# Side chains at the interface of a minibinder and a NifU domain protein

The target is the NIF system FeS cluster assembly NifU C-terminal domain-containing protein.

Target sequence: MKEDVIKALEGIRPHLQRDGGDVELVAIEGDVVKVRLKGACGGCPMSQLTLKNGIERHVKAQVKGVRSVEAV

Starting binder sequence: SSPEERRKARRLRREFMAAERKAEEAVDAEEPDERLEEIEKEGERIIEEHADVSDYDRRDVKMAIKYQLHLSRIAVAIKQAKANQ

All structures and binding outcomes here are computational predictions rather than experimental measurements.

## The target-facing side of helix 3

The binder's Tyr67, on helix 3, lies against the target's Leu16, Asp19, Cys41, Ser47 and Leu51, so what does Y67V do? It scores far below the starting design, which remains the parent sequence. The calculation cannot place the variant reliably. Valine is probably too short to span the surface that the ring covers.

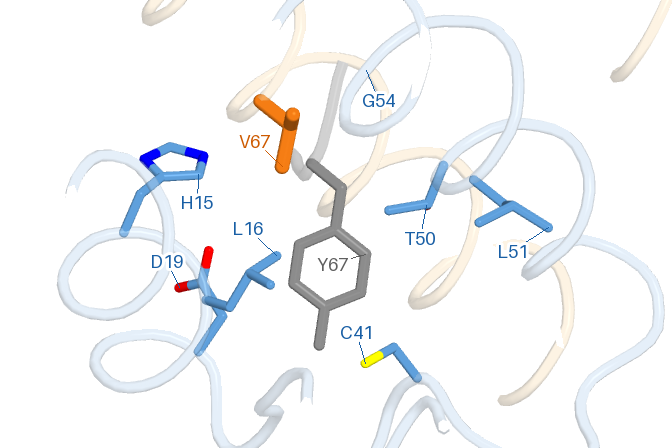
Y67V, with the old side chain in gray, the new one in orange, and target residues including Leu16, Asp19 and Leu51 in blue. Each close-up shows one of several predicted models, with close polar atoms joined by dashes; a bond that most other predictions lack is treated as absent in the text.

What about I74R, where the binder's isoleucine meets the target's Ile12, His15 and His58? This change is strongly disfavored by the calculation. No dependable bound structure emerges, but a long, charged side chain plausibly suits this largely nonpolar contact poorly.

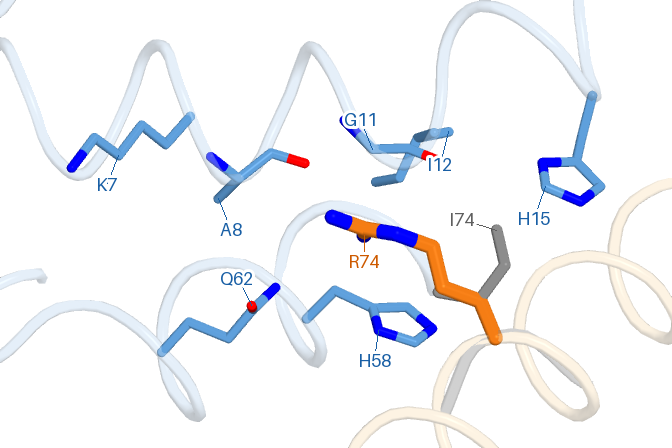
I74R laid onto the parent's pose, near target Ile12, His15 and His58.

The binder's Asp60 rests on the target's Cys44 and Met46 and hydrogen bonds to the backbone of Met46 and Ser47, as well as to the Ser47 side chain. How does D60T fare? It is expected to hurt badly, and the binder's placement becomes uncertain. Threonine can hydrogen bond, but its hydroxyl probably cannot replace a carboxylate that accepts several bonds at once.

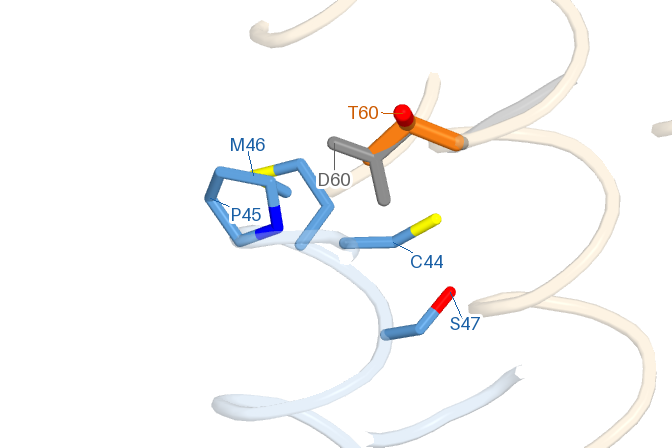
D60T superimposed on the parent's pose, beside target Cys44, Met46 and Ser47.

And D60L, which offers that same target segment a hydrophobic side chain shaped much like aspartate? It scores far below the parent sequence, with no trustworthy model of the complex. Leucine's side chain cannot hydrogen bond, suggesting that shape alone is insufficient here.

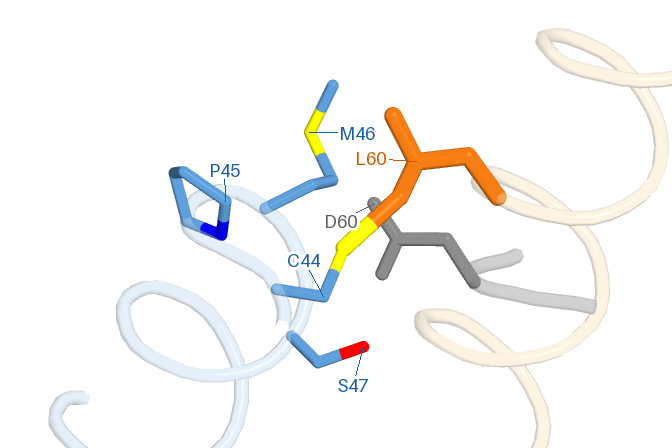
D60L with target Cys44, Pro45, Met46 and Ser47.

One turn along, the binder's Ala64 touches target Met46, and its backbone hydrogen bonds to target Ser47. What follows from A64T? The step is predicted to be highly deleterious and yields no reliable pose. The helix may sit too close to the target here to admit a branched side chain.

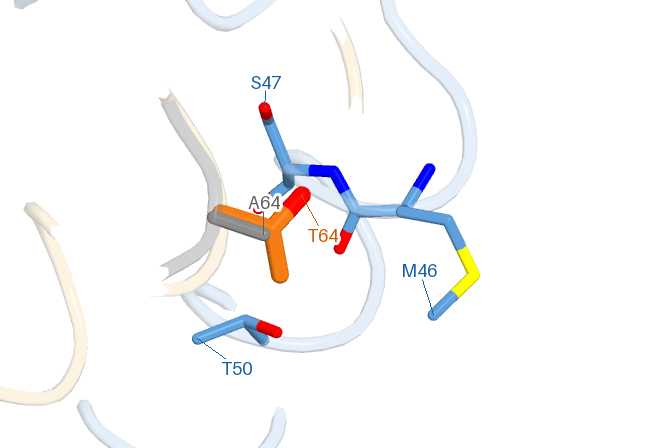
A64T laid onto the parent's pose, near target Met46, Ser47 and Thr50.

What happens when D60P puts proline in place of the aspartate bonded to target Met46 and Ser47? The calculation disfavors it heavily and settles on no clear arrangement. Proline removes the carboxylate and may also distort helix 3.

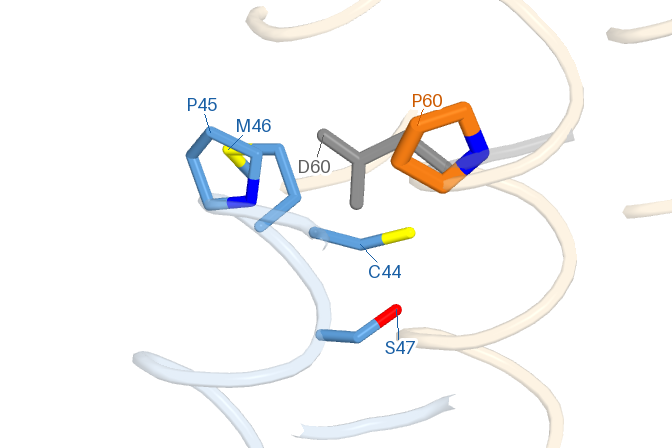
D60P overlaid on the parent's pose, with target Cys44 through Ser47.

The binder's Leu71 sits among the target's Ile12, Leu51, Gly54 and His58, and its backbone hydrogen bonds to that histidine. Where does L71Y rank? It scores below the parent sequence. Its contacts cannot be read with confidence, though burying a hydroxyl in this mostly nonpolar pocket would probably be costly.

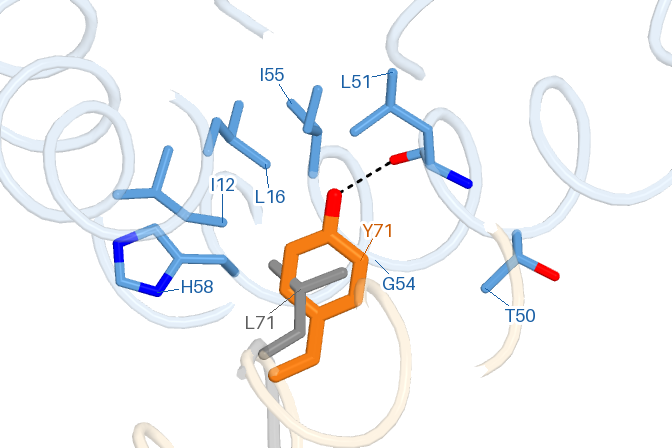
L71Y among target Ile12, Leu51, Gly54, Ile55 and His58.

Histidine can both donate and accept hydrogen bonds, so how does D60H do at the aspartate's site beside target Cys44, Met46 and Ser47? It is expected to hurt severely, again without a dependable pose. Together, the replacements suggest that this site needs a compact, negatively charged acceptor for the target's backbone NH groups.

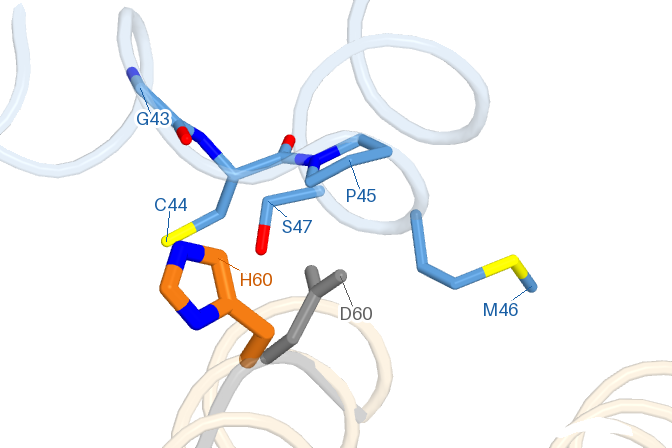
D60H laid onto the parent's pose, with target Gly43 through Ser47.

What if Y67Q exchanges the ring lying across target Leu16, Asp19, Cys41, Ser47 and Leu51 for a flexible amide? The change is disfavored, though less than valine was. Gln67 hydrogen bonds to target Ser47 and touches Leu51, while binder Met63 and Lys66 gain packing against target Ser47 and Asp19, respectively. However, binder Asp60 loses a hydrogen bond to Ser47, His70 its packing with target His15, and Leu71 its contact with target Ile12. Glutamine seems to reach further than valine without replacing the ring's broad surface.

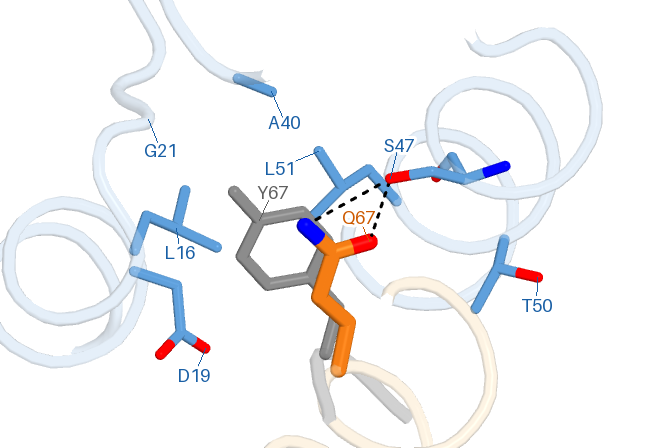
Y67Q near target Leu16, Asp19, Ser47 and Leu51.

How does L71F compare with the leucine seated among target Ile12, Leu51, Gly54 and His58? It scores far above it, and this variant becomes the parent sequence. Phe71 keeps the first three partners and trades His58 for target Ile55. Elsewhere, binder Tyr67 loses contact with target Asp19 and Cys41, and binder Ile74 with Ile12. The ring likely fills the pocket more completely, which points to the hydroxyl as tyrosine's problem at this position.

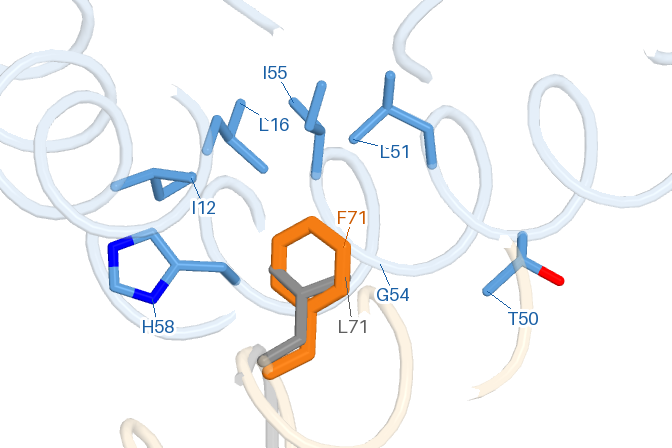
L71F among target Ile12, Leu51, Gly54, Ile55 and His58.

## The edges of helix 3

In this parent sequence, the binder's Lys66 only grazes target Asp19. What does K66R bring? It is predicted to be neutral, so lysine stays. Arg66 does form a salt bridge with Asp19, but an ion pair near solvent may gain little more than it pays to shed water.

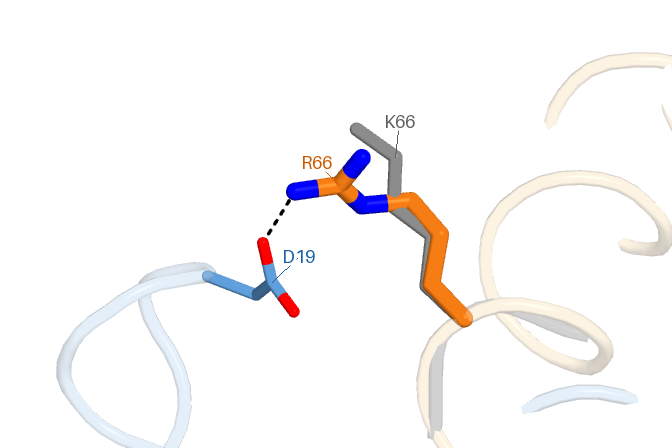
K66R beside target Asp19.

The binder's His70 leans on target His15 and hydrogen bonds to target Asp19, so what should we expect of H70I? The calculation favors it, and the change is carried forward. Ile70 keeps the His15 contact and gives up the hydrogen bond. Nonpolar packing against that ring may be worth more than the polar interaction it replaces.

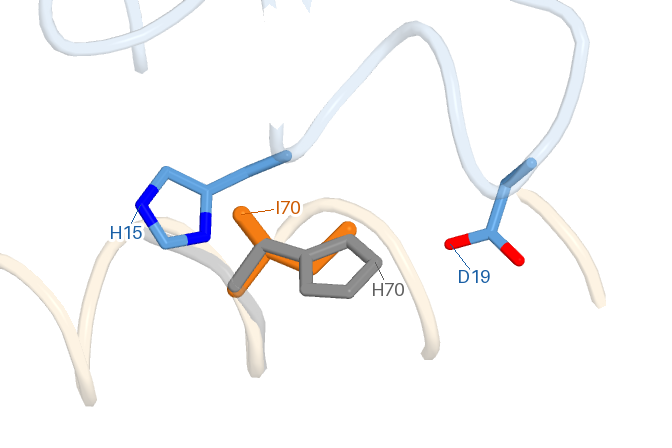
H70I with target His15 and Asp19.

The binder's Ala75 has no consistent partner on the target. What comes of adding a charge with A75E? The variant scores about level with the parent sequence and is set aside. Glu75 forms a salt bridge with target Arg57, while binder Glu24 loses its own bridge to that residue. One ion pair apparently just replaces another.

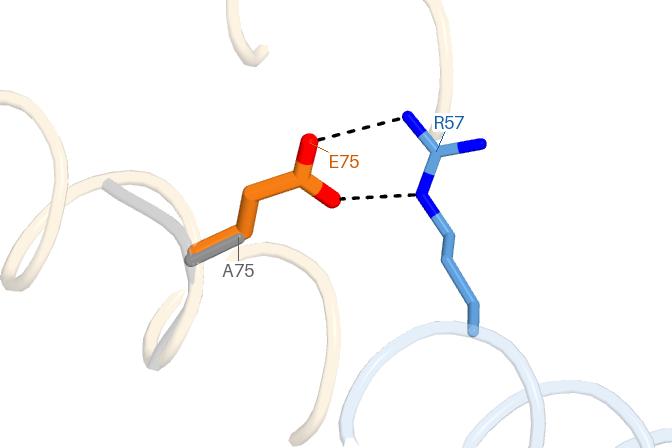
A75E beside target Arg57.

With the binder's Ile74 now resting only on target His15, what is the effect of shortening it through I74V? This step is predicted to make little difference, and isoleucine is retained. Val74 still meets His15, so the extra carbon seems to add little in this setting. Unlike arginine, valine keeps the site compact and nonpolar.

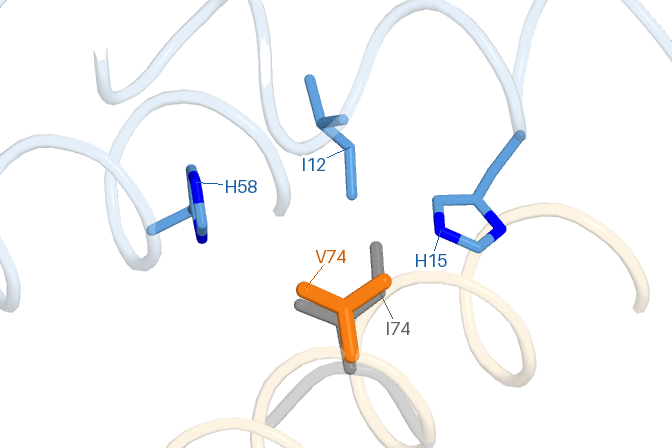
I74V near target Ile12, His15 and His58.

## Helix 1 and the target's Met46

On helix 1, the binder's Phe16 presses against target Met46. What happens when F16G removes the side chain altogether? The change is expected to help and joins the parent sequence. Gly16 hardly reaches Met46, but binder Glu20 gains packing against target Thr50, and binder Ile74 regains target Ile12. Removing the ring may let the binder settle more snugly, although the local contact alone does not explain the gain.

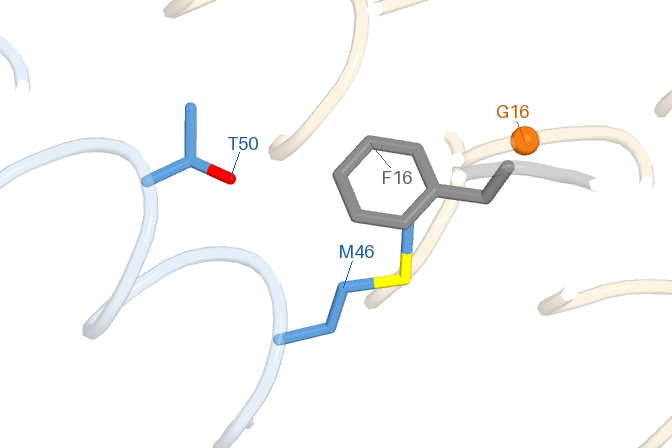
F16G with target Met46 and Thr50.

Given that the binder's Gly16 only brushes target Met46, how does G16E fare? It is predicted to be strongly deleterious, so glycine stays. Glu16 makes only glancing contact with target Met46 and Thr50, which does not account for so large a drop. Perhaps it restores crowding while also placing a charge beside the nonpolar methionine.

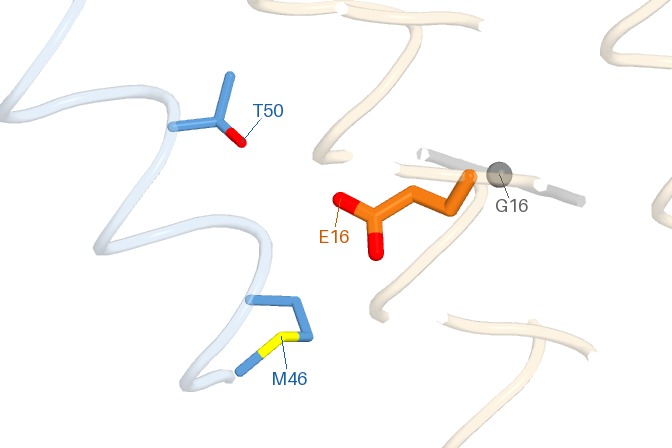
G16E with target Met46 and Thr50.

## The interface as a whole

The best design in the series carries F16G, H70I and L71F. It scores far above the start, and its interface is predicted with confidence.

Final binder sequence: SSPEERRKARRLRREGMAAERKAEEAVDAEEPDERLEEIEKEGERIIEEHADVSDYDRRDVKMAIKYQLIFSRIAVAIKQAKANQ

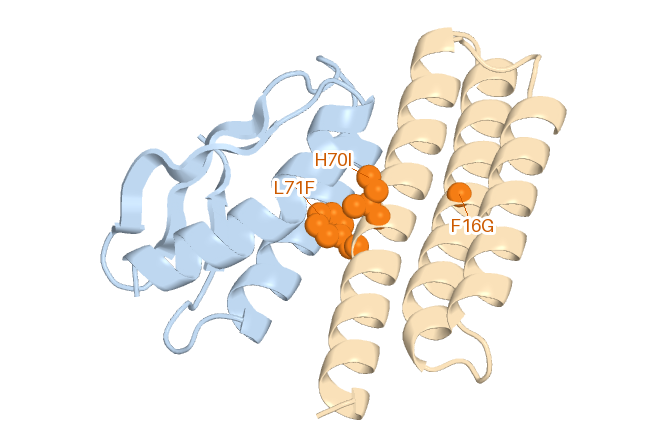
The final complex, with the target in pale blue, the binder in pale orange, and side chains that differ from the start as orange spheres.

What, then, does this target want? The predictions favor an interface carried by binder helix 3. There, Asp60 hydrogen bonds to target Met46 and Ser47, and a small Ala64 fits against the same pair. A broad Tyr67 covers target Leu16, Ser47 and Leu51, while a nonpolar Phe71 fills the pocket formed by target Ile12, Leu51, Gly54 and Ile55. Beside target His15, branched hydrophobic residues do well: isoleucine at binder position 70, and isoleucine or valine at 74.

At the margins, binder Arg13 and Met17 flank target Met46, while binder Glu20, Glu24 and Lys66 pair with target Thr50, Arg57 and Asp19, respectively. Rearranging the salt bridges brings no predicted gain, and glycine is the most favored of the residues tried at binder position 16. The calculations argue against replacing the binder's Asp60, enlarging Ala64, shrinking Tyr67, adding a hydroxyl to Phe71, or introducing arginine at 74 or glutamate at 16.